# Minibinder design against ATP-NAD kinase

The target is ATP-NAD kinase from Actinomycetes, possibly one domain of it.

Target sequence: MGGRVGLHGTDDAALAQARDRGAEPVAPARARRALDRLHRAAPRLAVLTVEGPMGTDHVAALEGWDVATVPGVPGQNGATDGADTRAAVARMVEAGVRLVLFVGGDGTARDVAQALTRTVQPTTVVLGVPAGVKMHSGVFGVTPEAAGEAAARFLADDVSPTRTAEVVDRDEDGAVRLHATVAVPQVRHAVQAAKGGAGAAPPLELAGLGREVAEEMAPGRLYLLGPGTTVAAVGDALGVATTPLGVDAVLDGTLVAADASEAELLALLGQHPDATLVLGVVGGQGFLLGRGNQQLSPSVLRAVGTDRIEVLATPDKVAALDEPVLHVDVDDPDLAARLVGYHRVRTGRTRSTVLRVVA

Starting binder: DAIEIEDEEAGVSLSFFDDDDDDDSDFLELEIDENGRIVIHIYGASDEFLEEILEDLKRYKDDDDERIFLRVLEAFLNKRK

Structure prediction before any mutation:
Amino acid sequence: MGGRVGLHGTDDAALAQARDRGAEPVAPARARRALDRLHRAAPRLAVLTVEGPMGTDHVAALEGWDVATVPGVPGQNGATDGADTRAAVARMVEAGVRLVLFVGGDGTARDVAQALTRTVQPTTVVLGVPAGVKMHSGVFGVTPEAAGEAAARFLADDVSPTRTAEVVDRDEDGAVRLHATVAVPQVRHAVQAAKGGAGAAPPLELAGLGREVAEEMAPGRLYLLGPGTTVAAVGDALGVATTPLGVDAVLDGTLVAADASEAELLALLGQHPDATLVLGVVGGQGFLLGRGNQQLSPSVLRAVGTDRIEVLATPDKVAALDEPVLHVDVDDPDLAARLVGYHRVRTGRTRSTVLRVVA
Amino acid sequence: DAIEIEDEEAGVSLSFFDDDDDDDSDFLELEIDENGRIVIHIYGASDEFLEEILEDLKRYKDDDDERIFLRVLEAFLNKRK
Repeated sequence: MGGRVGLHGTDDAALAQARDRGAEPVAPARARRALDRLHRAAPRLAVLTVEGPMGTDHVAALEGWDVATVPGVPGQNGATDGADTRAAVARMVEAGVRLVLFVGGDGTARDVAQALTRTVQPTTVVLGVPAGVKMHSGVFGVTPEAAGEAAARFLADDVSPTRTAEVVDRDEDGAVRLHATVAVPQVRHAVQAAKGGAGAAPPLELAGLGREVAEEMAPGRLYLLGPGTTVAAVGDALGVATTPLGVDAVLDGTLVAADASEAELLALLGQHPDATLVLGVVGGQGFLLGRGNQQLSPSVLRAVGTDRIEVLATPDKVAALDEPVLHVDVDDPDLAARLVGYHRVRTGRTRSTVLRVVA
Repeated sequence: DAIEIEDEEAGVSLSFFDDDDDDDSDFLELEIDENGRIVIHIYGASDEFLEEILEDLKRYKDDDDERIFLRVLEAFLNKRK
């Protein structure tokens, strides 16, 4: 088992919320779930952590680990602040840990990332144990157990694959914004993609997807941009203001109709019959058509052609689907049948997958 | 186990990861790597899944990258038979 692991936990928001409701804190239980899984998979491990309830107390019962300490945060009732986190992580990095495993939320991820930018050890890899359910950064395991397993797989070899992940957090104005990028273990489906809420700043992968679609646009071809934040990234890349709920038309990088009606769409398609429709995915059920885009009538869809539809969905939207399918609800059975089957889904700047469309 | 197919003229590589332990893991991913090469990752996929993809994705016949992908996938299926 290669390398020493830096372990650090903080739980400011989740602890405050649990105490307000009279419930037990959630983060310690989640930390234990991750550490139990890691211990089962790596029963001999060198661990560097802080003294006390946010460090050594979590590992005391896990036999076989070689546990050492760094000067910790003198937390009353287990509370820590960002400066304490940054100091602990900096010492762990200086000690040469291969992986910093932290327990917390987006704010903790931001503090960990800041500590990394102040060191000369660029190879340190990060992984978060999710302390709650409303975390947006791409550094967390999808579950505490997934984080423990990803850590174990990463540490099993002296050289393990990594990828760049986003650290995002909610700023004072309520917007979720990108604050940093860090290296995380490359373990499929074990590490969460960054989540964006409605109106959140796009993650780097979403911006890259928008740029790629914009760069691939053919001269003279009409592009109909559907509603939603994923498709809005194409408008951002073109420098045009699209509408959140409408269908917008673009020709040669220029907005030629905003929030177009069915009639406007049909007129444009008559003038530009070689057109492409760009659609995002709506909701956890995964609707492509028939939920808030009714201006894309059967007549419009026939004018575009079912072979000229580009589907965009971020990896986190694909992972969050109730089933691995996309739905169409179109009041034309023959058209719906032509849409059924596997479709290419663009998931990032250089990435795509396939999903089955069902009617 | 990984199966790799290279087509240097088309700039394509295909990696197949056959996970016989989990039939629910049928999944396909297409990437373009740092050298502009089209990279295809296939996970635990049955011949039926791949044949449906090969037929359904013909709808993108005017896309050069998609044509290359379909050619490589067809060659991979022929080798498995």

Every structure here, and every gain, loss or lack of effect, is computed rather than measured.

## Trial 1: p.Tyr43Gly and p.Glu52Val

Predicted binding is reduced, so the starting design remains the template. Binder Tyr43, on strand 4, only grazes target Arg188, while Glu52 on helix 1 rests against target Tyr342. The variant has no reliable docked position. Glycine can loosen a strand and valine is a poor helix former, so either could be responsible.

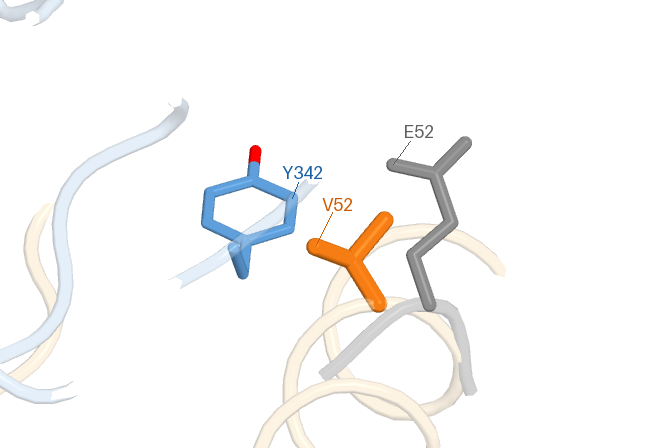
p.Glu52Val overlaid on the template's pose near target Tyr342, with the old side chain gray, the new one orange and target residues blue. Throughout, dashed lines are the polar contacts of just the one model drawn; the description keeps to bonds found in a majority of the models.

## Trial 2: p.Leu30Val, p.Leu57Gln and p.Arg59Pro

This set underperforms in silico and is dropped. In the template, Leu30 on strand 3 pairs its backbone with target Ser352. On helix 1, Leu57 nestles against target Tyr342, His343 and Val354, and Arg59 leans on His343. The model cannot place the variant with confidence, plausibly because glutamine makes a hydrophobic contact polar and proline interrupts the helix.

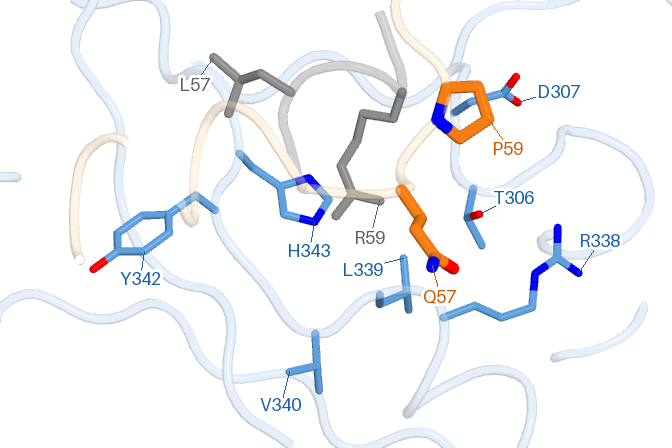
p.Arg59Pro and p.Leu57Gln overlaid on the template's pose, near target Asp307, Tyr342 and His343.

## Trial 3: p.Phe27Tyr and p.Leu28His

The pair is predicted to be harmful, and the template stands. On binder strand 3, Phe27 just brushes target Thr353, whereas Leu28 hydrogen-bonds to it through the backbone and lies against target Val354. No convincing complex emerges after the changes. Polar histidine may be a poor partner for that valine, though its effect is not isolated.

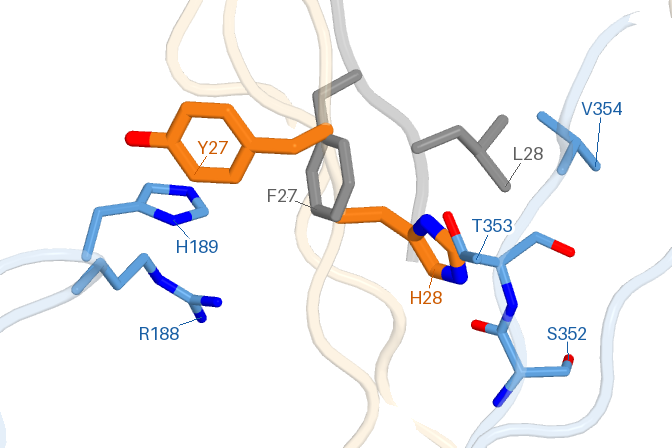
p.Leu28His and p.Phe27Tyr overlaid on the template's pose, beside target Ser352, Thr353 and Val354.

## Trial 4: p.Tyr43Leu, p.Phe49Tyr and p.Leu57Val

By the model, this variant is less likely to bind, and it is discarded. Binder Tyr43 is peripheral, but Phe49 and Leu57 on helix 1 both contact target Tyr342. With the docking now uncertain, one can only infer that an added hydroxyl or a shorter, branched side chain might spoil that fit.

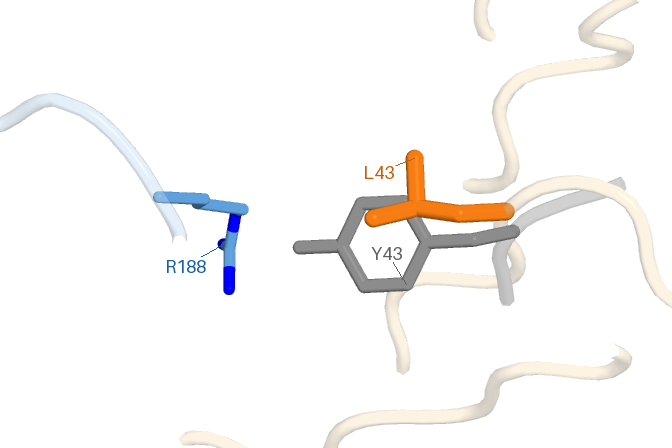
p.Tyr43Leu overlaid on the template's pose, near target Arg188.

## Trial 5: p.Phe27His and p.Glu31Asp

Predicted binding is essentially unchanged, so the template is retained. Binder position 27 gives up its faint touch on target Thr353. Further along strand 3, Asp31 keeps the glutamate's contact with target Arg351 and adds a hydrogen bond to Thr350, without a net benefit for the pair.

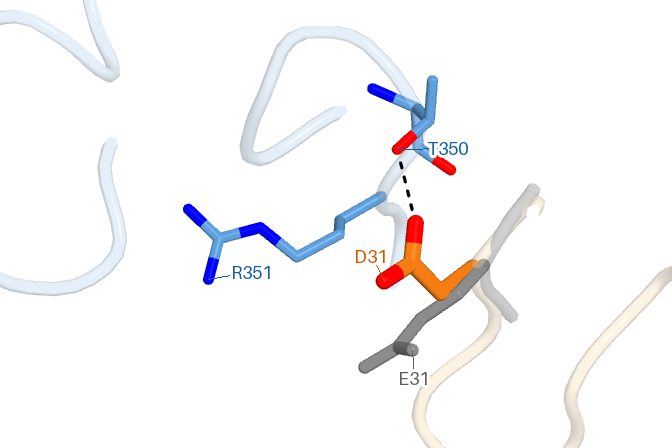
p.Glu31Asp with target Thr350 and Arg351.

## Trial 6: p.Asp20Pro and p.Asp65Lys

This variant outperforms the template in silico and replaces it. Neither binder aspartate had a steady target contact, and Pro20, in a loop, has none either. Lys65 on helix 2 forms a salt bridge with target Glu216, and neighbouring Glu66 now lies against target Arg344. The charge reversal could explain the gain, but so could a stiffer loop.

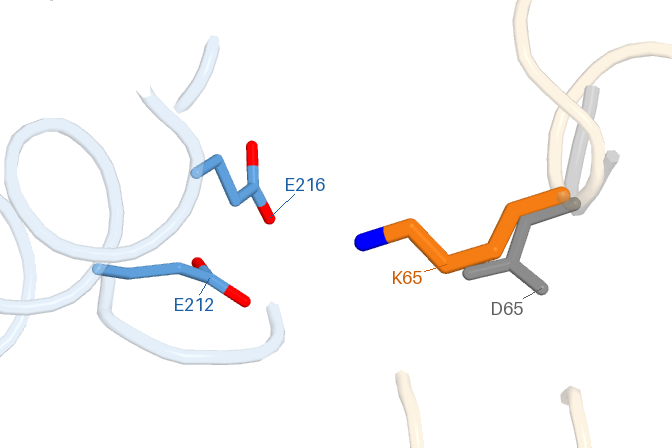
p.Asp65Lys near target Glu212 and Glu216, with the previous binder overlaid on the new pose.

## Trial 7: p.Glu31Leu, p.Val39Ile and p.Tyr43Trp

Predicted binding is sharply reduced, and none of these changes is kept. Binder Glu31 now has a salt bridge with target Arg351, which leucine cannot make. Val39 and Tyr43 on strand 4 have no lasting target contact, though larger residues there might strain the fold. The variant finds no dependable binding mode.

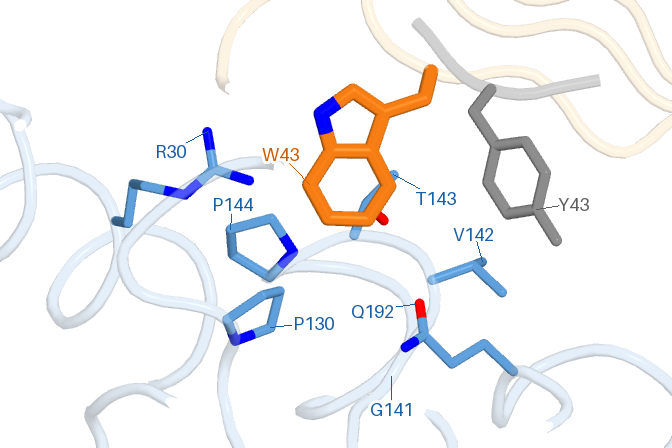
p.Tyr43Trp overlaid on the template's pose, near target Val142, Thr143 and Gln192.

## Trial 8: p.Glu4Asp and p.Asp56Val

These changes are predicted to be very harmful and are rejected. Binder Glu4 on strand 1 makes no consistent target contact. Asp56 on helix 1, however, sits against target Gly341 and Tyr342 and hydrogen-bonds to the latter's backbone. Valine's side chain cannot supply that bond, a likely reason the complex becomes poorly defined.

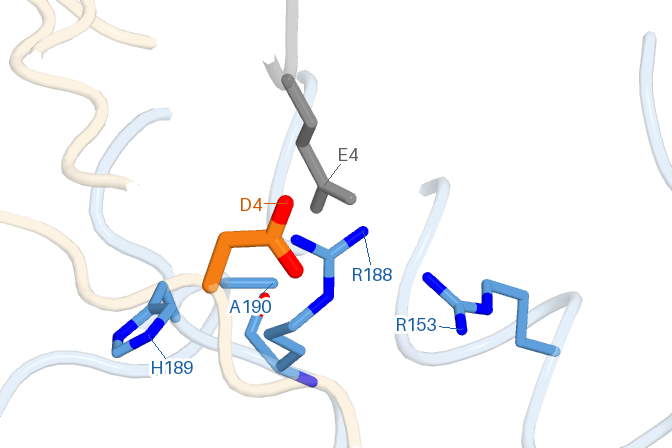
p.Glu4Asp overlaid on the template's pose, near target Arg153, Arg188 and His189.

## Trial 9: p.Tyr43Gln and p.Lys65Leu

The variant underperforms badly in silico, leaving the template in place. Leucine removes the charge behind binder Lys65's bridge to target Glu216, and the model no longer settles on a pose. Yet every variant replacing binder Tyr43 has fared poorly. That tyrosine may support the fold, although it has never been changed alone.

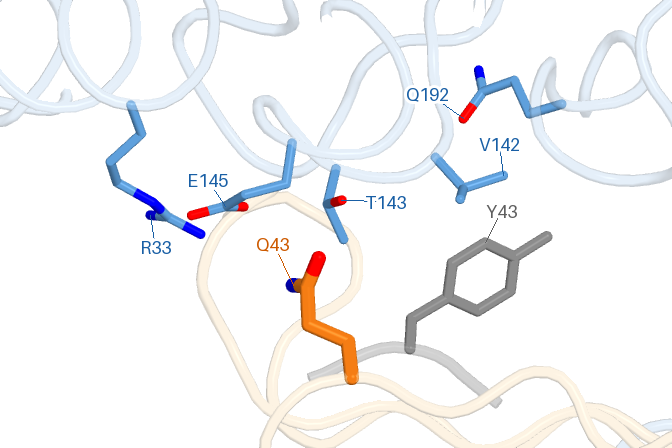
p.Tyr43Gln overlaid on the template's pose, near target Arg33, Glu145 and Gln192.

## Trial 10: p.Asp18Pro and p.Glu31Asp

Predicted binding is improved, making this the new template. Binder loop position 18 has no stable target contact before or after. Asp31 trades the glutamate's salt bridge with target Arg351 for a hydrogen bond and close contact with Thr350, while still touching Arg351. The binder shifts, and its Arg59 gains a salt bridge with target Asp307. Since p.Glu31Asp was part of a neutral pair in trial 5, the proline or the different background may matter.

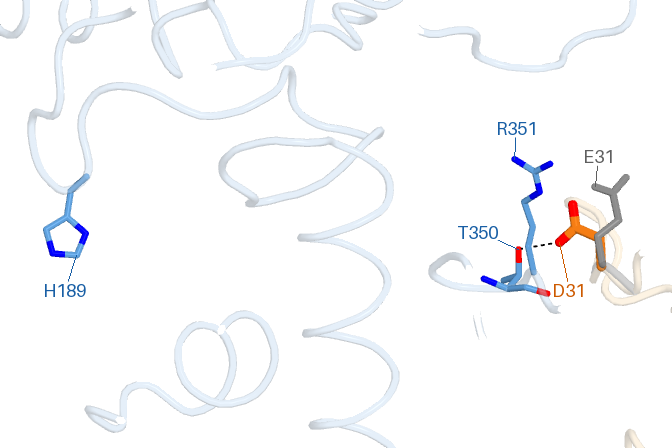
p.Glu31Asp with target His189, Thr350 and Arg351.

## Trial 11: p.Asp31Asn and p.Tyr60Phe

The model finds this variant much less likely to bind, so it is set aside. Asparagine removes binder Asp31's charge beside target Arg351. Phenylalanine removes the hydroxyl from Tyr60 on helix 1, which hydrogen-bonds to target His343 and the Arg344 backbone. Shapes barely change, yet no trustworthy pose remains, suggesting that one or both polar features matter.

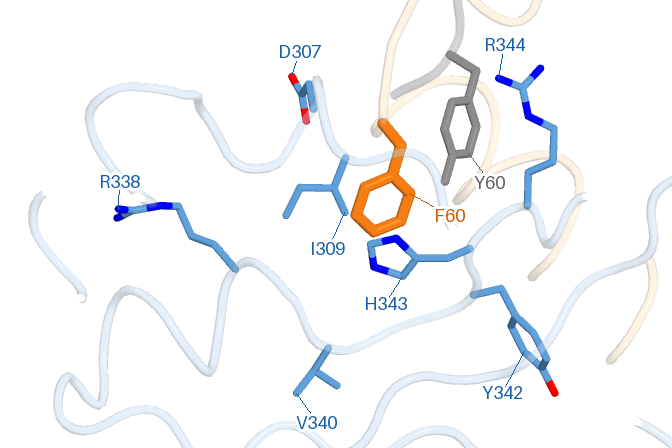
p.Tyr60Phe overlaid on the template's pose, near target Asp307, His343 and Arg344.

## Trial 12: p.Glu66Ser and p.Leu70Ile

Predicted binding is reduced, and the template is kept. On binder helix 2, Ser66 offers target Arg344 only a hydrogen bond, where glutamate provided packing and a salt bridge. Position 70 has no steady target contact either way. As the pose moves, binder Ile32 loses its packing with target Thr350, and Leu57 with Tyr342 and His343. Binder Asp19 and Asp21 gain bridges to target Arg33, but these apparently fail to compensate, and binder Glu4 approaches like-charged target Glu149.

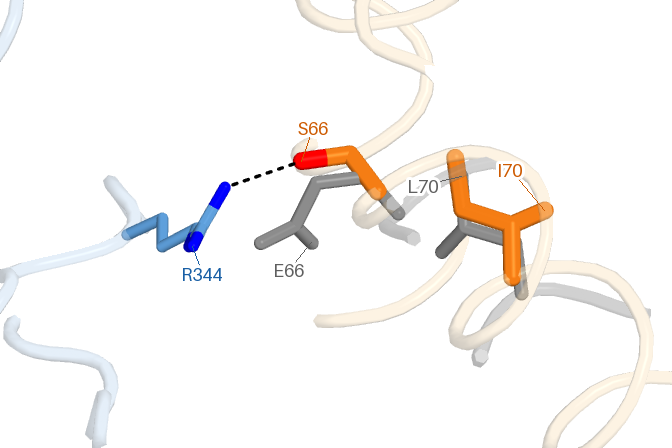
p.Glu66Ser and p.Leu70Ile with target Arg344, the previous binder overlaid on the new pose.

## Trial 13: p.Phe27Ile, p.Glu29Leu and p.Leu30Tyr

Together these are predicted to be helpful, and they enter the template. On binder strand 3, Tyr30 preserves the backbone pairing with target Ser352 and adds packing against Arg344, Ser352 and Thr353. Leu29 gives up the salt bridge to target Arg351 and only skims Ser352 and Thr353, while Ile27 makes no persistent contact. The pose adjusts, costing binder Ile32 its packing with target Thr350. The broad aromatic ring is the likeliest contributor, but is not tested alone.

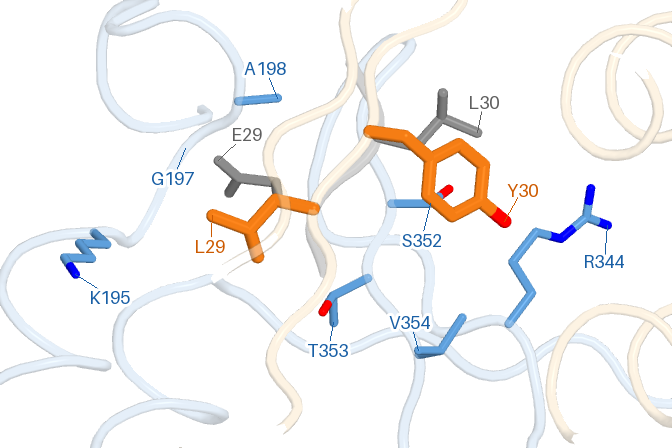
p.Leu30Tyr and p.Glu29Leu beside target Arg344, Ser352 and Thr353, with the previous binder overlaid on the new pose.

## Trial 14: p.Leu29Asn and p.Tyr60Met

This pair underperforms in silico and is not adopted. Binder Asn29 gains a hydrogen bond to target Thr353, and in the shifted pose Leu28 pairs with the target Val354 backbone. Met60, however, keeps only the contact with target His343, losing tyrosine's packing and hydrogen bond with Arg344. Binder Tyr30, Leu57 and Arg59 also lose some packing. Those losses seem to outweigh the new bonds.

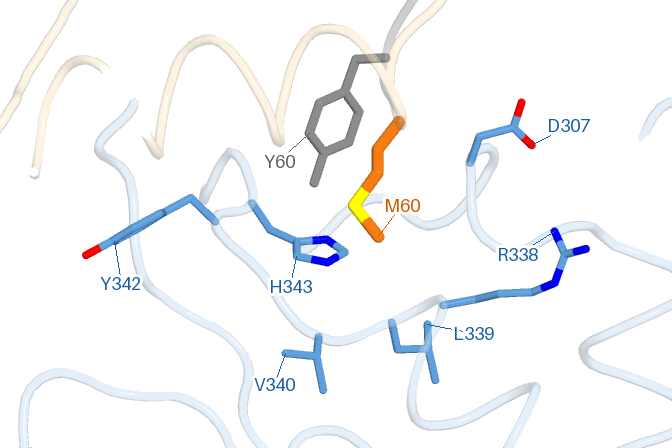
p.Tyr60Met near target Asp307, Tyr342 and His343, with the previous binder overlaid on the new pose.

## What this target wants

The best design comes from trial 13 and also carries the changes from trials 6 and 10. Its predicted binding is greatly improved over the start, with a confidently modelled interface.

Final binder: DAIEIEDEEAGVSLSFFPDPDDDDSDILLYDIDENGRIVIHIYGASDEFLEEILEDLKRYKDDDKERIFLRVLEAFLNKRK

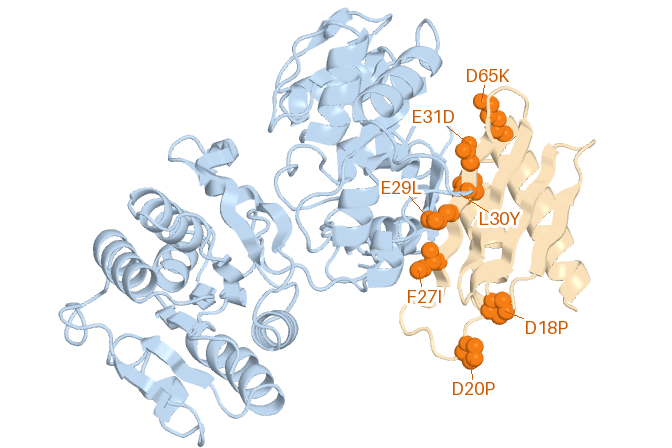
The final complex, with the target pale blue, the binder pale orange and side chains that differ from the start as orange spheres.

The predictions favor a binder strand running along target residues 350 to 353, held by backbone hydrogen bonds from positions 28, 30 and 32. They favor aromatic Tyr30 reaching target Arg344, and a short acidic residue at binder position 31 bonding to target Thr350.

On helix 1, hydrophobic Phe49, Ile53 and Leu57 cover target Tyr342 and Val354, while Asp56 and Tyr60 hydrogen-bond to the target backbone. Around them, binder Glu34 pairs with target Arg349, Asp62 with Arg308, and Asp63 and Glu66 with Arg344. Binder Lys65 and the loop prolines arrive with predicted gains, though none has a steady target contact in the final model.

The predictions argue against proline or valine substitutions in helix 1, polar replacements for binder Leu28 or Leu57, removing the charge at 31 or 66, and replacing Tyr43 or Tyr60. Each warning rests on combined changes, so individual blame remains an inference.